The target was a bacterial VOC domain-containing protein.

Target sequence: MKISHVAIWTRDLEVMRDFYCTYFHGMANEKYVNERKGFESYFLRLDGETSIELMRRVDITGVPAAGATGYAHIAFDAGSKEAVDNMTARLAASGLTHIDGPRTTGDGYYESVFLDPEGNMIEITC

Starting minibinder sequence: NPNSKYSPAERAALNQRLARLKPQRSRAYKRLMAARRALKANPTEENRAAVERLKRRHFKILAQVMDVLTKLSQ

This is the structural model for those sequences.
Amino acid sequence: MKISHVAIWTRDLEVMRDFYCTYFHGMANEKYVNERKGFESYFLRLDGETSIELMRRVDITGVPAAGATGYAHIAFDAGSKEAVDNMTARLAASGLTHIDGPRTTGDGYYESVFLDPEGNMIEITC
Amino acid sequence: NPNSKYSPAERAALNQRLARLKPQRSRAYKRLMAARRALKANPTEENRAAVERLKRRHFKILAQVMDVLTKLSQ
């Protein structure tokens, strides 16, 4: 059993595609459009087999709630401590909310924690 | 929201800036994609240099968009 993809509702679909493609080397497919439902999506391929699905629908207007149960974050494997440090500097210089790190966690990961442009938690780890 | 970091007037200014930046981001993205297609069709040093220049321009505009979106989320 493998994770095929993870899906993110977005408010600004095109900006979120640009973010993940630019910073995480995502490669977007052609946009899927269902005009009747007011739905649009991209699938982004990263270096691994798991994809990110970015979705927008006209009725989705909520934002991530602090302290809610459920999906917490997506962790991205940068491959080395140097890559984590470089990504941390790039994301911080772009004005994203920096939550924590970079530091070695109690379970042995070296990681940095941010919110993406729409407030979803992401980790840059190795 | 009384806990918002920015006043209604400041939020309006951030939204106005976002409205100006989004078309610039879209145009920069389209120009970069066109330059990448041209490089793939004809791999010259001129076309490589165009891709690198347009990557830097797109990155700069995208970073400004993300900064505004982050502020609006506060």
């Amino acid at each position: 059993m493998k994770i095929s993809h993870v899906a993110i509702w977005t408010r600004d679909l095109e900006v979120m595609r640009d973010f993940y493609c630019t910073y995480f080397h995502g490669m977007a497919n052609e946009k899927y459009v269902n005009e009747r439902k007011g739905f649009e999506s991209y699938f982004l391929r990263l270096d691994g087999e798991t994809s990110i699905e970015l979705m927008r629908r006209v009725d989705i207007t909520g934002v991530p709630a602090a302290g809610a149960t459920g999906y917490a974050h997506i962790a991205f494997d940068a491959g080395s401590k140097e890559a984590v440090d470089n990504m941390t500097a790039r994301l911080a210089a772009s004005g994203l909310t920096h939550i924590d790190g970079p530091r070695t966690t109690g379970d042995g990961y070296y990681e940095s924690v941010f919110l993406d442009p729409e407030g979803n938690m992401i980790e840059i780890t190795c | 929201n009384p806990n918002s970091k920015y006043s209604p007037a400041e939020r309006a200014a951030l939204n106005q800036r976002l409205a100006r930046l989004k078309p610039q981001r879209s145009r920069a993205y389209k120009r970069l994609m066109a330059a990448r297609r041209a490089l793939k069709a004809n791999p010259t040093e001129e076309n490589r240099a165009a891709v690198e220049r347009l990557k830097r321009r797109h990155f700069k505009i995208l970073a400004q968009v993300m900064d505004v979106l982050t502020k609006l989320s506060q």

All structures and outcomes below were computed, and none was confirmed by experiment.

T70I, in the binder's second helix, was predicted to be deleterious. Isoleucine rested against target L96 as threonine had, but lacked a hydroxyl. Elsewhere, binder L62 lost touch with target T22, while binder Y29 and R36 gained contacts, so the cause was unclear. The starting design remained the reference.

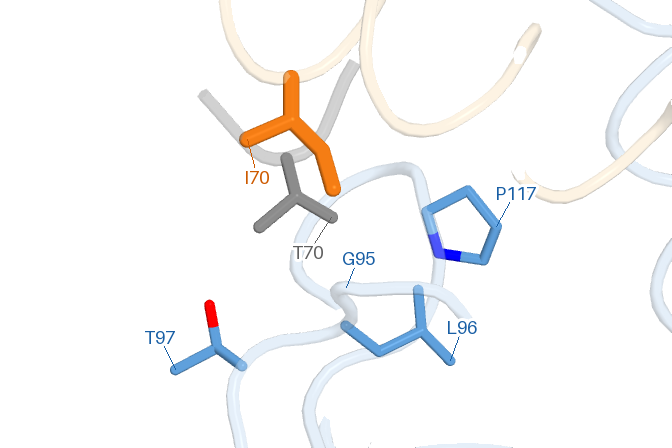
T70I near target G95 and L96, with the old side chain in gray, the new one in orange and target residues in blue. In every panel, a dashed line is a polar contact in that particular model; the text counts only contacts that most of the models share.

The double mutant V65L/M66F was predicted to be neutral and was not kept. Binder L65 still lay against target V15, while F66 retained methionine's contacts with target F19, Y23 and P117 and also reached V15 and L96. This hydrophobic patch apparently had room for larger side chains without rewarding them.

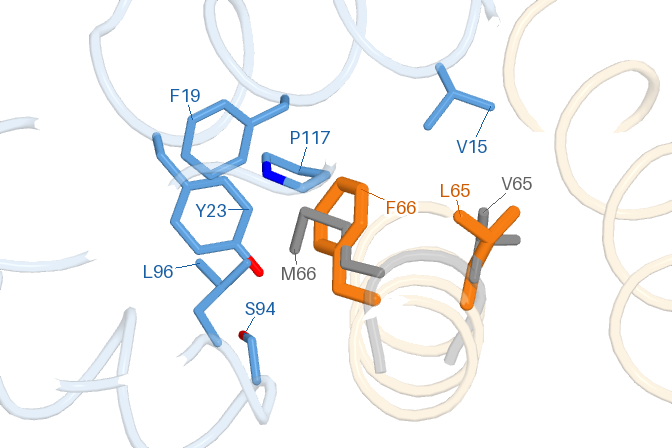
V65L and M66F with target V15, F19, Y23, L96 and P117.

A63H underperformed the reference in silico by a wide margin. Binder A63 had sat against target S94, and with histidine the complex could no longer be modelled reliably. The helix probably passed too close to the target here to fit a ring.

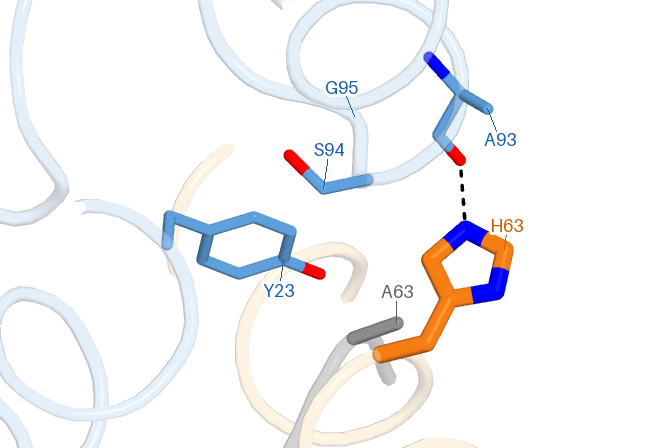
A63H beside target Y23 and S94.

With Y29L and T70W together, the modelled interaction got much weaker, and no dependable binding mode emerged. Binder Y29, in the first helix, had covered target R17 and D18, and T70 had touched target L96. Either leucine beside charged groups or a bulky tryptophan against the loop could have been responsible.

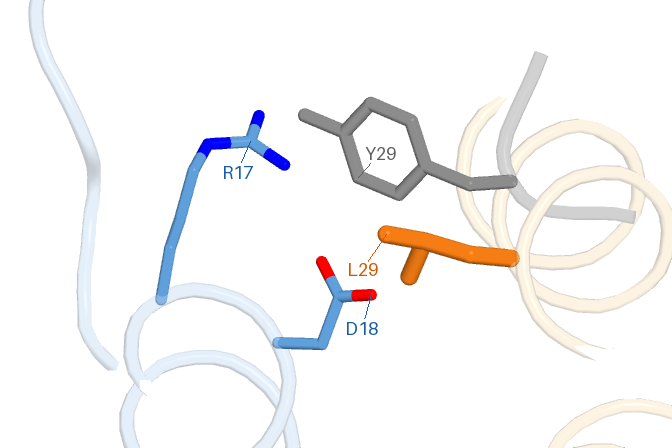
Y29L next to target R17 and D18.

R25L was predicted to be strongly deleterious. In the reference, this first-helix arginine lay across target V15 and D18 and formed a salt bridge with D18. Leucine could not pair with a carboxylate, and the binder's placement became uncertain. The bridge seemed to matter more than the nearby like charge of target R17.

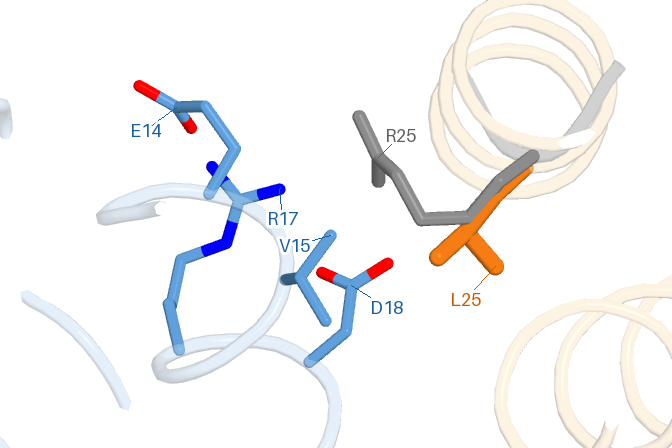
R25L, overlaid on the earlier design's pose, with target V15, R17 and D18.

The V65K/L69F mutant fared far worse in silico and yielded no trustworthy complex. Binder V65 had contacted target V15, while L69 only grazed target V15 and P117. A charge on this nonpolar surface may have been costly, or the phenyl ring may have crowded it.

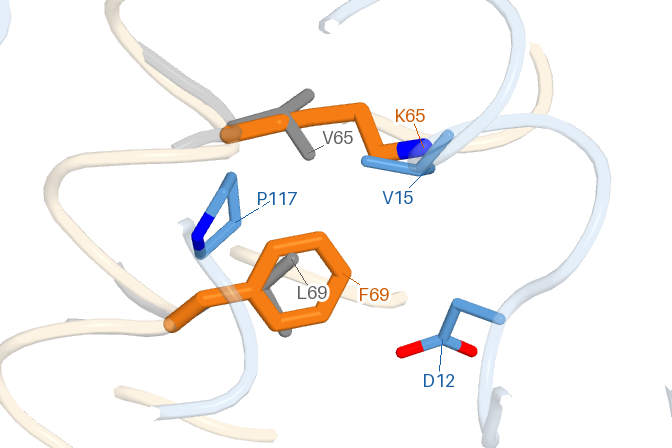
V65K and L69F, overlaid on the earlier design's pose, near target V15 and P117.

Combining E52R with T70S was predicted to be beneficial, and this mutant became the reference. Binder position 52 made no lasting contact with the target in either form. S70 traded threonine's packing on target L96 for a hydrogen bond to the backbone of target G95. A small hydroxyl plausibly suited this loop, although the added positive charge at 52 could also have contributed.

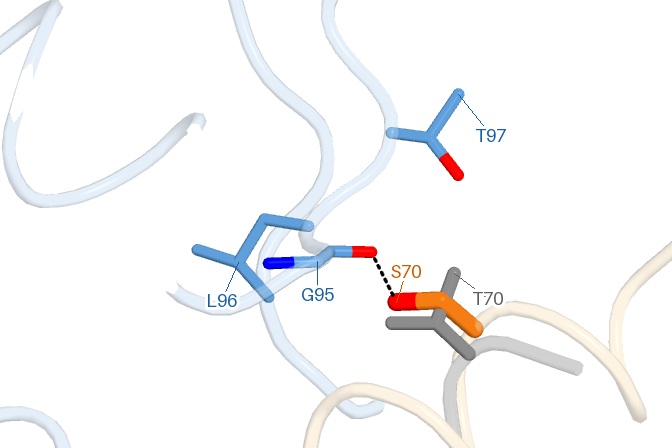
T70S beside target G95, L96 and T97.

F59H with D67N left the modelled interaction about unchanged, so neither replacement was retained. Binder H59 kept phenylalanine's contact with target T22 but not that with Y23. N67, like the aspartate before it, only skimmed target S94 and G95. A smaller, more polar ring thus seemed tolerable at 59.

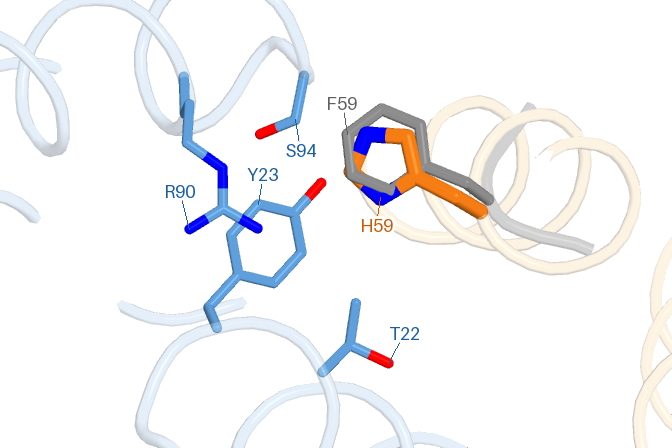
F59H with target T22 and Y23.

For F59Y/L69A, the modelled interaction weakened sharply and the binder's position was unresolved. In the reference, binder F59 leaned on target T22 and Y23, and L69 on target P117. The extra hydroxyl may not have fitted, or alanine may have left P117 uncovered.

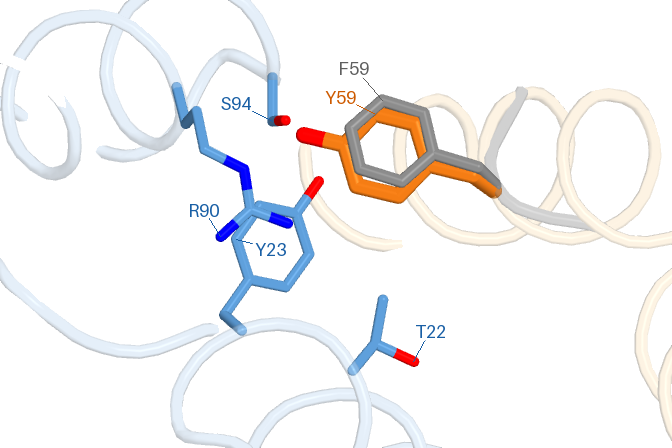
F59Y, overlaid on the earlier design's pose, near target T22 and Y23.

F59N paired with L62T also underperformed heavily in silico, without a credible docked structure. Binder F59 and L62 had flanked target T22, with F59 also touching Y23 and L62 touching D18. Shorter, polar side chains at both positions probably removed too much packing against this target helix.

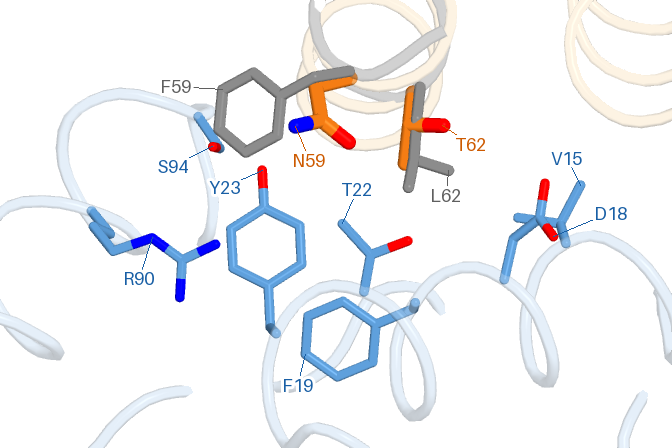
F59N and L62T, overlaid on the earlier design's pose, with target D18, T22 and Y23.

The Y29R/F59M mutant outperformed the reference in silico and took its place. Binder R29 formed a salt bridge with target D18, which tyrosine had merely touched, and stayed against target R17 despite their like charges. M59 preserved the contacts with target T22 and Y23, and binder M66 now reached target S94. The ion pair, methionine's flexibility or both could explain the gain.

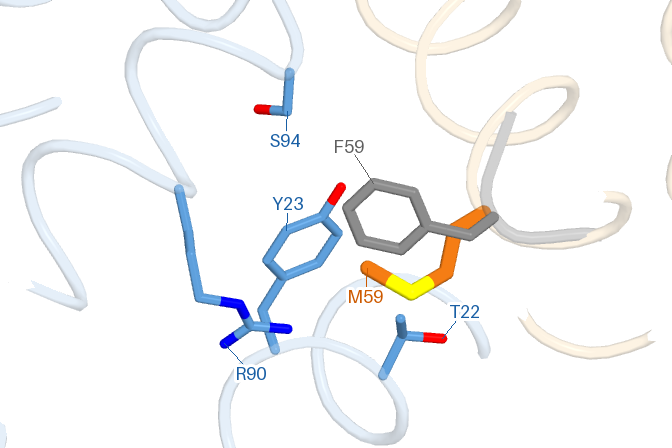
F59M against target T22 and Y23.

R29L together with A63F was predicted to be highly deleterious, and the complex lost its defined arrangement. Leucine removed the group that had bridged binder position 29 to target D18, while phenylalanine added bulk where alanine had met target S94. The result echoed A63H, though either replacement might have sufficed.

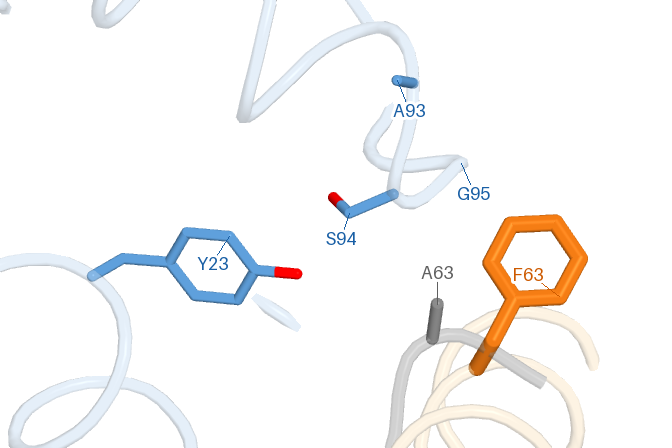
A63F beside target Y23 and S94.

The modelled interaction became much weaker with L62A and L69V, and no reliable pose was found. Binder L62 had rested on target D18 and T22, whereas L69 lay at the fringe of target V15 and P117. Shortening the more engaged L62 probably left a gap, but the two effects were not separated.

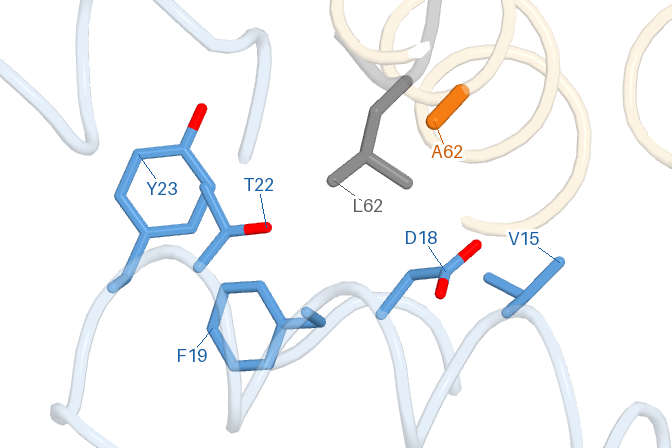
L62A facing target D18, F19, T22 and Y23.

L62F/L69Q fell far below the reference in silico, leaving the binding mode in doubt. Phenylalanine may have been too large for the space binder L62 filled beside target D18 and T22. Alternatively, glutamine at 69 may have been too polar for target V15 and P117.

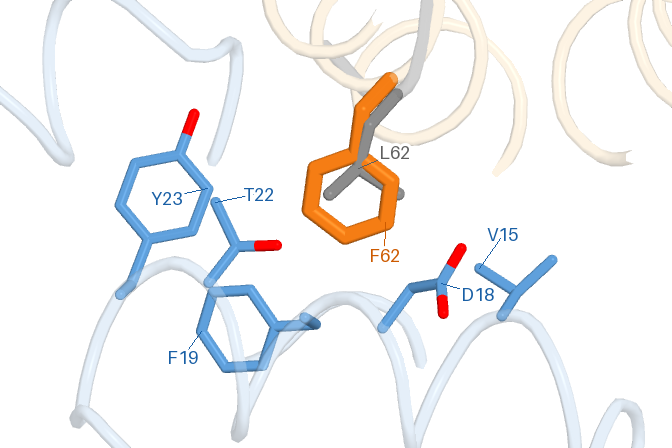
L62F, overlaid on the earlier design's pose, with target D18, F19, T22 and Y23.

In the L62A/A63Q mutant, the modelled interaction was again far weaker, with no convincing placement on the target. One replacement shortened the side chain that had met target D18 and T22, and the other lengthened the one facing target S94. Both a cavity and a clash were plausible.

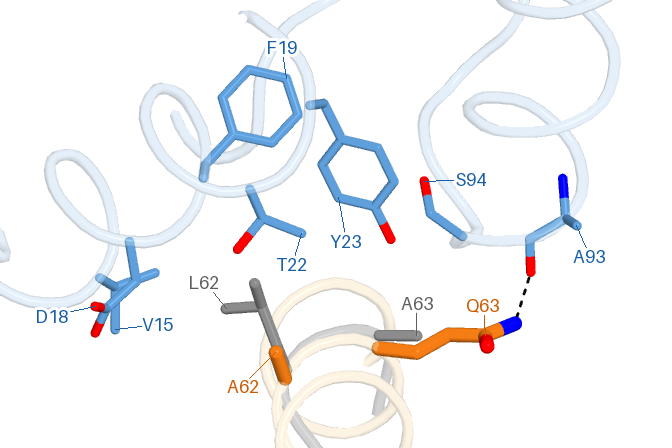
L62A and A63Q with target D18, T22, Y23 and S94.

R29E was predicted to be beneficial and was carried into the reference. The charge reversal switched the salt bridge at binder position 29 from target D18 to target R17, leaving a like charge near D18. Binder H58 also shifted its packing from target D18 to T22. Because binder R25 already paired with D18, giving R17 its own partner probably balanced the charges better.

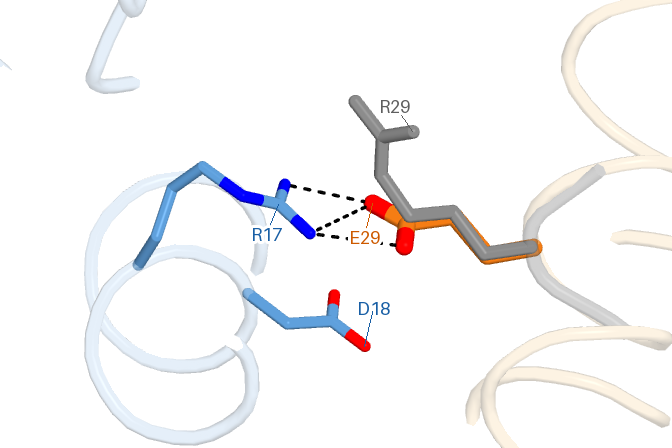
R29E next to target R17 and D18.

R25Y underperformed markedly in silico. Binder Y25 touched target V15 and hydrogen-bonded to target D18, but the salt bridge was gone. Binder H58, M59 and A63 lost contacts with target T22, Y23 and S94, respectively, although binder Q74 gained a hydrogen bond to target T97. As with R25L, the loss suggested that a neutral side chain could not stand in for arginine.

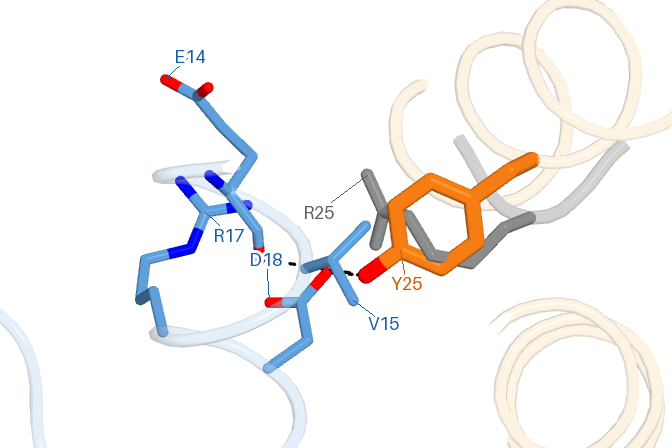
R25Y with target V15, R17 and D18.

The best design carried Y29E, E52R, F59M and T70S. It far outperformed the starting design in silico, and its interface was modelled with confidence.

Final sequence: NPNSKYSPAERAALNQRLARLKPQRSRAEKRLMAARRALKANPTEENRAAVRRLKRRHMKILAQVMDVLSKLSQ

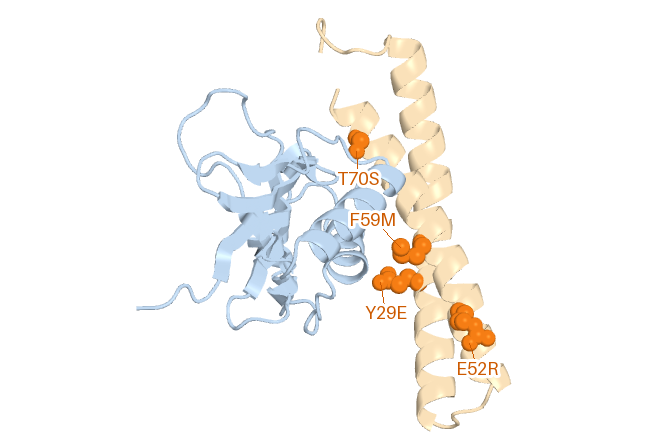
The final complex, with the target in pale blue, the binder in pale orange and the side chains changed from the start as orange spheres.

Overall, the predictions favored complementary charges on the binder's first helix: R25 for target D18, E29 for target R17 and the untested K22 for target D12. On the second helix, binder H58, also untested, hydrogen-bonded to target D18. Beyond it, the predictions favored medium-sized hydrophobic side chains: binder M59 and L62 against target T22 and Y23, V65 and L69 around target V15 and P117, and M66 among target F19, Y23, L96 and P117. Small residues were preferred toward target S94 to L96, with alanine at binder position 63 and serine at 70, although serine was only tested alongside E52R and its hydrogen bond did not persist in the final model.

The replacements to avoid, on these predictions, were a neutral residue at binder position 25, anything bulky at 63 and isoleucine at 70. Leucine at 29 and changes to L62 or L69 also accompanied large predicted losses, but only in double mutants, so their individual costs remained uncertain.